User: The target is a DUF2218 domain-containing protein from Roseobacteraceae, possibly just one domain of it, and the design is a 66-residue minibinder.

Target sequence: MQLHSTFSTQRGGRYLSALCHHFGRKVEAWCDADTGWVTFPFGRCDLKQDVSGLRLVISATSQADLDRVVQVVTSHLERFAFLEHPELEWNHPAETSPSAMSEPTPHH

Starting binder: PSRRNRRIAELIARFVRAFERFRRSGGSDEAAFDEVIDVIFDLFDEFEDNDDFFEDFFRFFQRFLQ

Predicted complex (target, then binder):
Amino acid sequence: MQLHSTFSTQRGGRYLSALCHHFGRKVEAWCDADTGWVTFPFGRCDLKQDVSGLRLVISATSQADLDRVVQVVTSHLERFAFLEHPELEWNHPAETSPSAMSEPTPHH
Amino acid sequence: PSRRNRRIAELIARFVRAFERFRRSGGSDEAAFDEVIDVIFDLFDEFEDNDDFFEDFFRFFQRFLQ
């Protein structure tokens, strides 16, 4: 199960480093200048940054654990990015529709 | 103890100085920005499990960003 979010900022590398080093005090984490990951007991967060911002992908095996990763990552990023007031939305990746018999036709 | 209180006071003073530099620059002072993040990083060492502290701390300073 995965969710992803993007935060538009020119300081994505700074937040990437702060998150990975902070969490790395207690759990396994790693980063370089552009990518990183954090492995919690209940899930995982993968991070990438570029000139447009910071991309986060969270993974867990249950909805409850997925919600825990969302809360932990969101609250810490909001505190680090206090000066920029991030508003994160977490989205599912593009889903393969179970109704593969037809694709939705746009109305209007 | 007074040692912990002294460290907290030093962290808050660091935050205030960097925060004011950032505000006065109109958001362009990258060194001040980095120092704000560094202080928040160190505040997590003192207060990570204390969400009430962080809520009150950021609520206080948020009013100066408007």

What does the site look like?

Model: It is mostly helical. One stretch of the target supplies R11, R14, Y15, A18, H21, H22, R25 and K26, and another supplies H76, R79, F80, F82, L83, E84 and H85, so positive charges mix with hydrophobic side chains. All structures and outcomes here come from computation, not experiment.

User: The binder's V36, in helix 2, rests against the target's L83. What does V36L do?

Model: It underperforms the parent sequence in silico by a wide margin. No reliable bound arrangement emerges, so the new contacts are unknown. Leucine may be too bulky here.

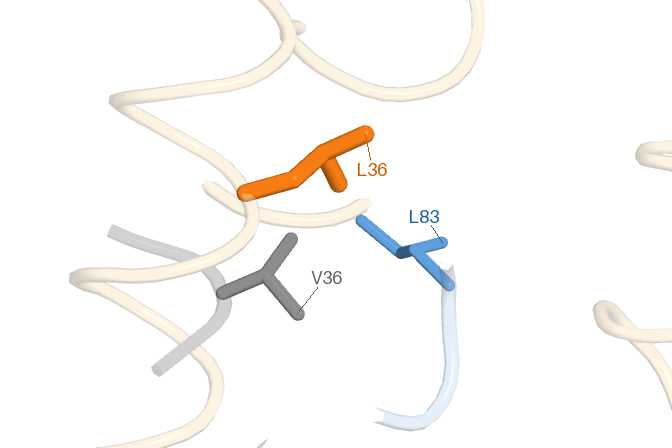
V36L near the target's L83, with the old side chain gray, the new one orange and target residues blue. These views use one predicted model apiece and draw its polar contacts as dashes; the description keeps to bonds found in a majority of the models.

User: E30, in the binder's loop before helix 2, forms a salt bridge with the target's R11. What about E30D?

Model: This mutant outperforms in silico and becomes the parent sequence. D30, now counted within helix 2, keeps the salt bridge and adds a backbone hydrogen bond to R11, while the binder's D34 also pairs with that arginine. The shorter acid probably draws R11 closer.

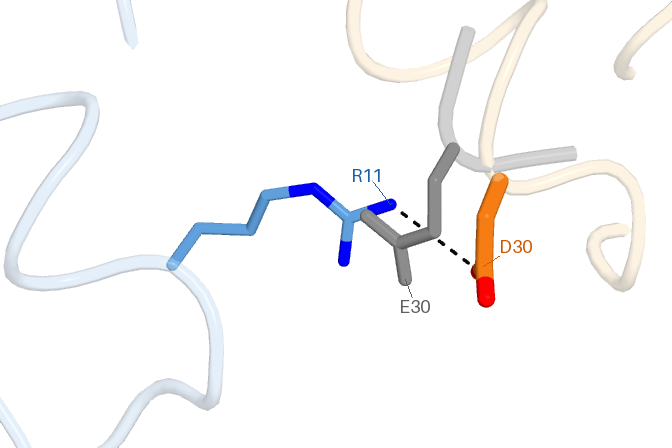
E30D beside the target's R11.

User: I37, in helix 2, lies against the target's Y15. How does I37N fare?

Model: It underperforms badly in silico. Asparagine only grazes the target's R11, Y15 and F80, and the binder's D30 loses its backbone hydrogen bond. A polar amide likely suits this aromatic patch poorly.

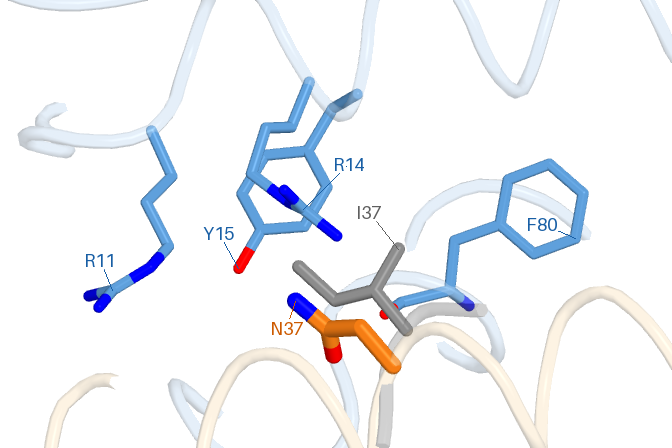
I37N with the target's R11, R14, Y15 and F80.

User: Back at V36, which touches the target's L83, what happens with V36M?

Model: In silico, it heavily underperforms. Methionine still reaches L83, but the binder's F19 loses the target's F82 and L83, and its F15 shifts from F82 to L83. Together with leucine, this suggests that larger side chains crowd the neighboring packing.

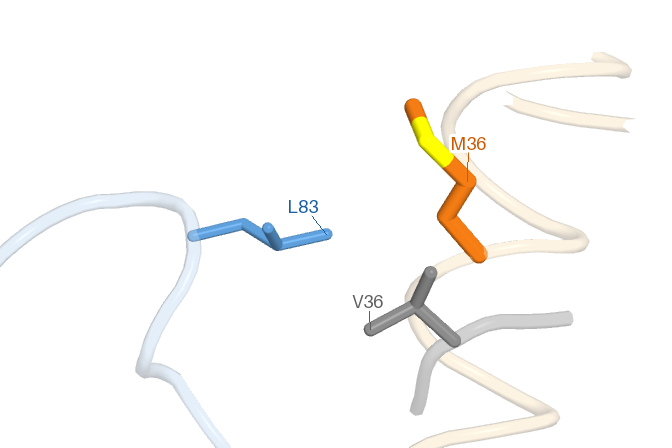
V36M next to the target's L83.

User: The binder's L65, in helix 3, contacts the target's F82 and L83. And L65A?

Model: The mutant underperforms in silico. Alanine keeps F82 but loses L83, presumably because a methyl group cannot span both.

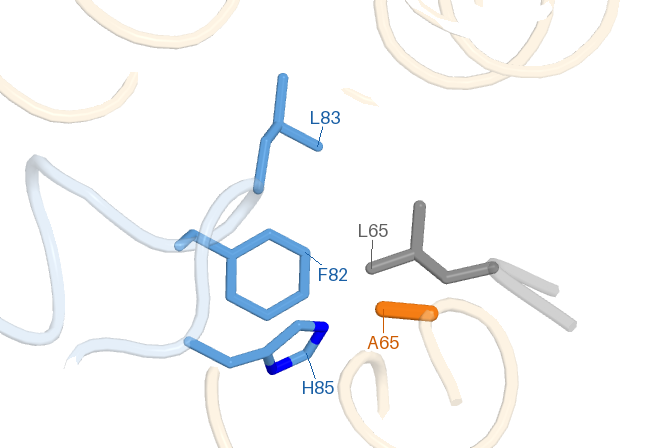
L65A with the target's F82, L83 and H85.

User: F33, in helix 2, sits against the target's R11, L83 and E84. What comes of F33W?

Model: It roughly matches the parent sequence in silico, so F33 stays. Tryptophan meets the same residues, suggesting room for a bigger ring but no benefit from it.

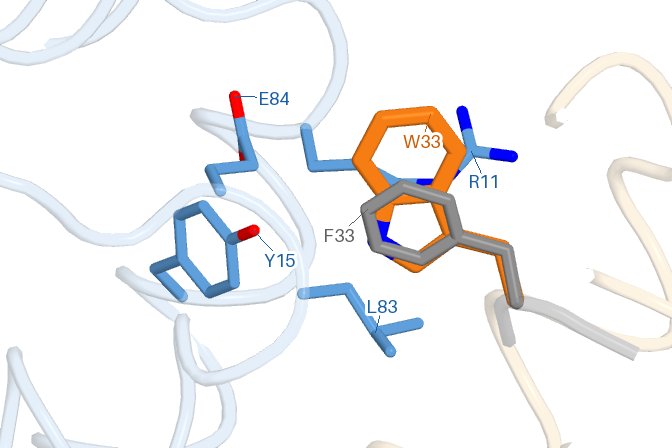
F33W among the target's R11, Y15, L83 and E84.

User: And F33L, against those same partners?

Model: That one underperforms in silico. Leucine also touches the target's R11, L83 and E84, so the contacts alone do not explain it. A broad aromatic face may cover them better.

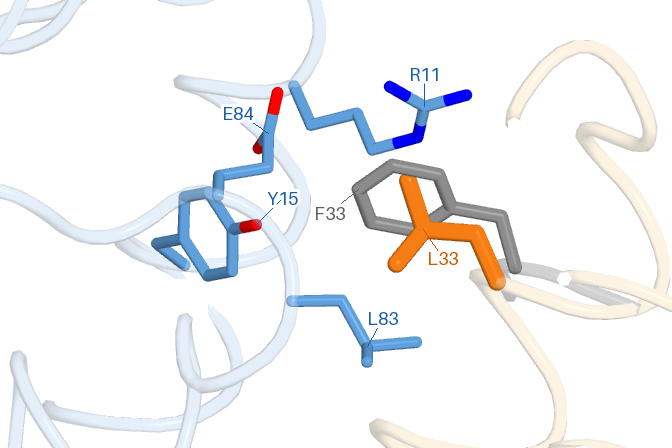
F33L with the target's R11, Y15, L83 and E84.

User: What if I37, on the target's Y15, is mutated as I37M?

Model: It underperforms in silico, and the drop is large. Methionine touches the target's R14 and Y15, but as with asparagine, the binder's D30 loses its backbone bond to R11, I40 loses R79 and F41 loses H21. Isoleucine's branched shape seems to matter beyond hydrophobicity.

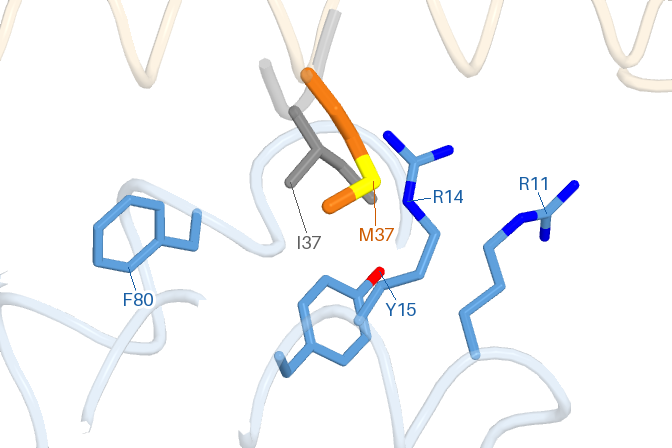
I37M near the target's R11, R14, Y15 and F80.

User: F41, in helix 2, nestles among the target's A18, H21, H22 and F80. How does F41L compare?

Model: It underperforms the parent sequence in silico. Leucine retains those partners, but contacts shift elsewhere, and the binder's F19 loses the target's F82. The smaller side chain may seat the binder differently.

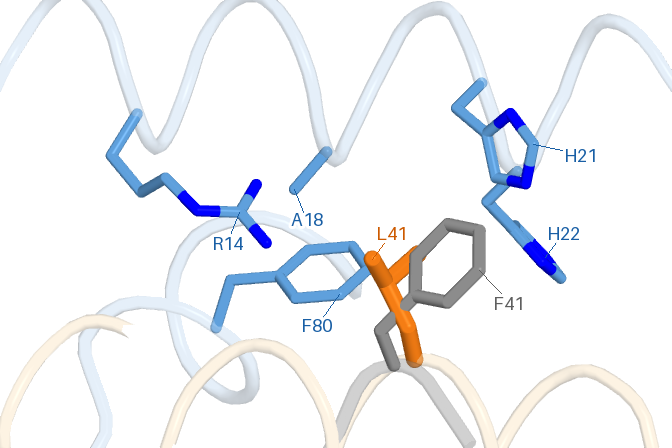
F41L with the target's R14, A18, H21, H22 and F80.

User: F44, further along helix 2, touches the target's H22, H76, R79 and F80. What about F44L?

Model: It outperforms in silico, so the parent sequence now carries E30D and F44L. Leucine gives up the histidines but keeps R79 and F80, and the binder's D45 now lies against the target's R25. A smaller hydrophobic group perhaps lets the helix settle more comfortably.

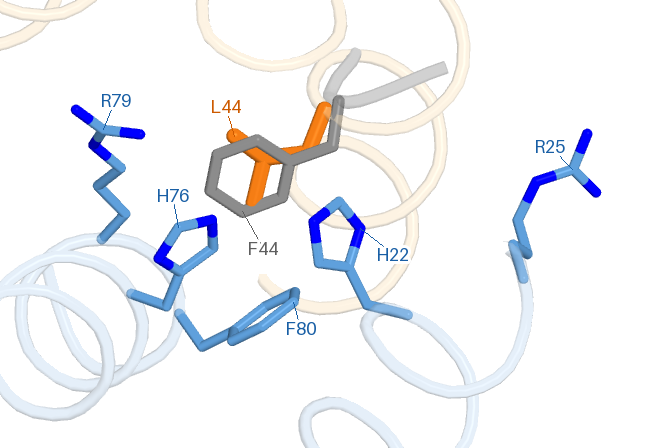
F44L with the target's H22, R25, H76, R79 and F80.

User: In helix 3, F58 leans on the target's R79 and F82. What is the effect of F58Q?

Model: The mutant underperforms sharply in silico. Glutamine makes no lasting contact with the target, and the binder's F19, F22 and I40 lose F82, L83 and R79, respectively. The ring probably supports the surrounding hydrophobic cluster.

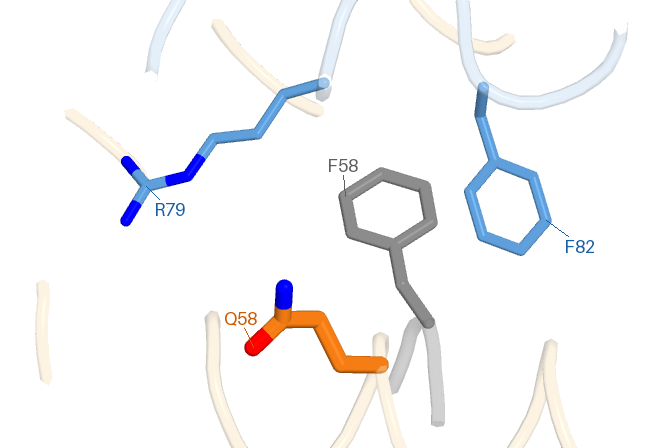
F58Q beside the target's R79 and F82.

User: D51, also in helix 3, forms a salt bridge with the target's R79. And D51E?

Model: It underperforms in silico by a long way. Glutamate has the same charge yet hardly reaches R79. The extra methylene likely moves the carboxylate out of position.

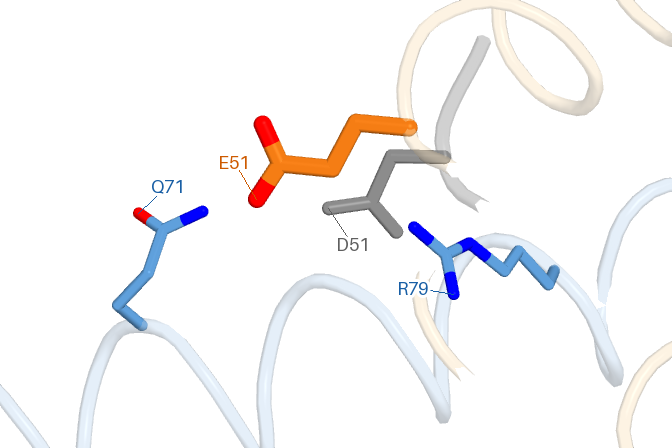
D51E with the target's Q71 and R79.

User: Returning to F41, among the target's A18, H21, H22 and F80, what does F41S give?

Model: In silico, it underperforms. Serine hydrogen-bonds to the target's H22 and R25 and still touches F80, but the binder's F22 and F33 lose the target's L83. The new polar bonds apparently cannot replace the ring's bulk.

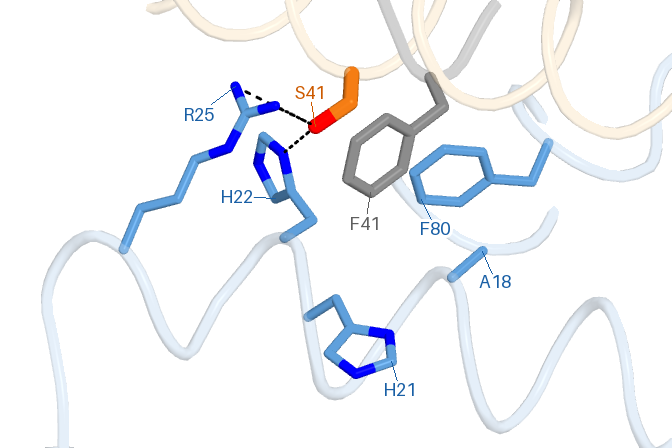
F41S with the target's A18, H21, H22, R25 and F80.

User: Q62, in helix 3, rests on the target's F82. How does Q62E do?

Model: It underperforms the parent sequence in silico. Glutamate keeps F82 and adds the target's H85, so lost contacts are not the explanation. A charge beside the hydrophobic ring may be costly to shield from water.

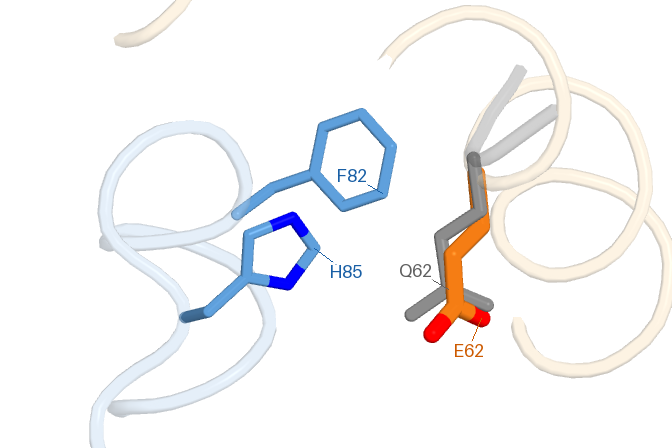
Q62E near the target's F82 and H85.

User: What about D51P, at the aspartate paired with the target's R79?

Model: This mutant greatly underperforms in silico. Proline has no stable target contact and cannot form a salt bridge. With the glutamate result, this points to a need for precisely placed charge, though proline may also alter the backbone.

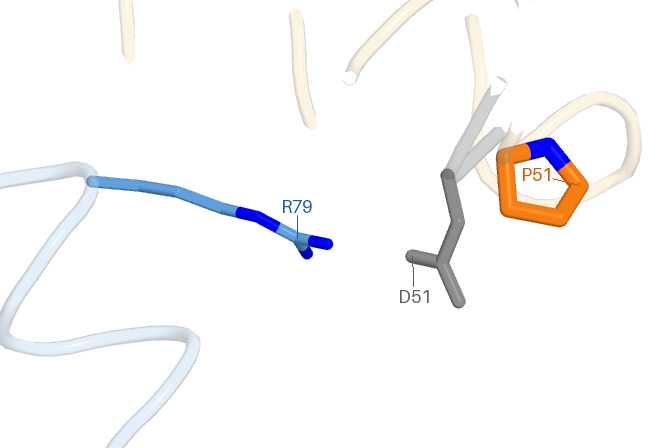
D51P beside the target's R79.

User: F54, in helix 3, lies along the target's R79. What happens with F54E?

Model: A large decline follows: it underperforms in silico. Glutamate touches R79 and forms a salt bridge with it, but the binder's D51 loses its own. The acids probably compete for the arginine, which also loses an aromatic surface to lie on.

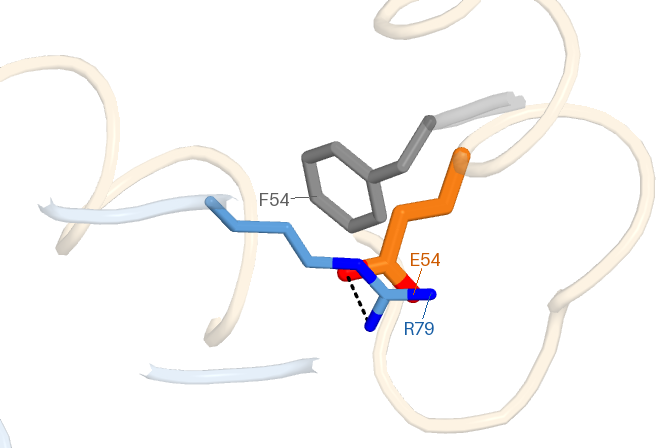
F54E against the target's R79.

User: L65 spans the target's F82 and L83. How does L65Y fare?

Model: It underperforms severely in silico. Tyrosine holds no consistent contact with the target. Alanine seems too small here, and tyrosine too large or too polar.

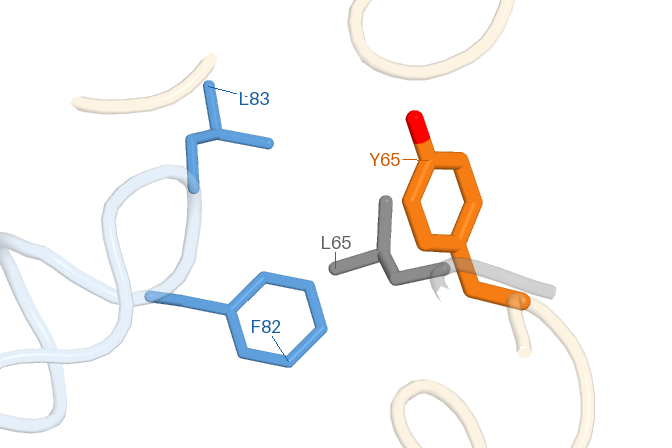
L65Y with the target's F82 and L83.

User: Which design comes out best overall?

Model: The one carrying E30D and F44L. It far outperforms the starting design in silico, and its interface is predicted with confidence.

Final binder: PSRRNRRIAELIARFVRAFERFRRSGGSDDAAFDEVIDVIFDLLDEFEDNDDFFEDFFRFFQRFLQ

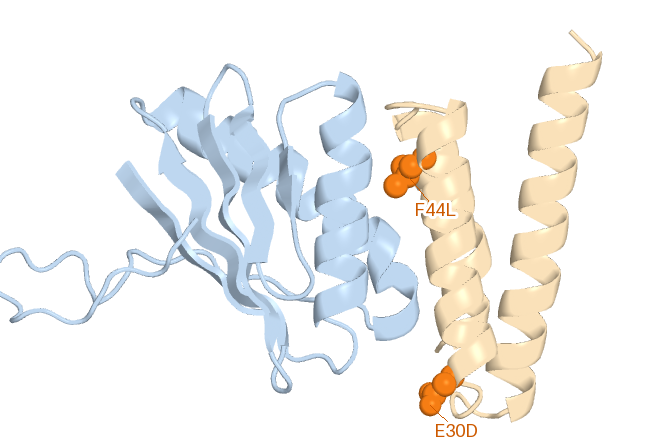
The whole final complex, with the target pale blue, the binder pale orange and the side chains that differ from the start as orange spheres.

User: So what does this target want from a binder?

Model: The predictions favor hydrophobic packing around the target's Y15, R79, F80, F82 and L83, edged by acids. On the binder, that means aromatic rings at 33, 41, 54 and 58, compact V36, branched I37, leucine at 44 and 65, and neutral Q62. The binder's F15, F19, F22, I40 and F61 also line the modelled interface but are untested.

Short aspartates are favored at binder positions 30 and 51, facing the target's R11 and R79. The binder's D34, D38, D45, E48 and D49, also untested, make further salt bridges across the target's R11, R14, R25 and K26.

The predictions weigh against enlarging 36 or 65, shrinking 33, 41 or 65, lengthening the acid at 51, and putting polar or charged groups in place of the hydrophobic ones, even where they add a hydrogen bond or salt bridge.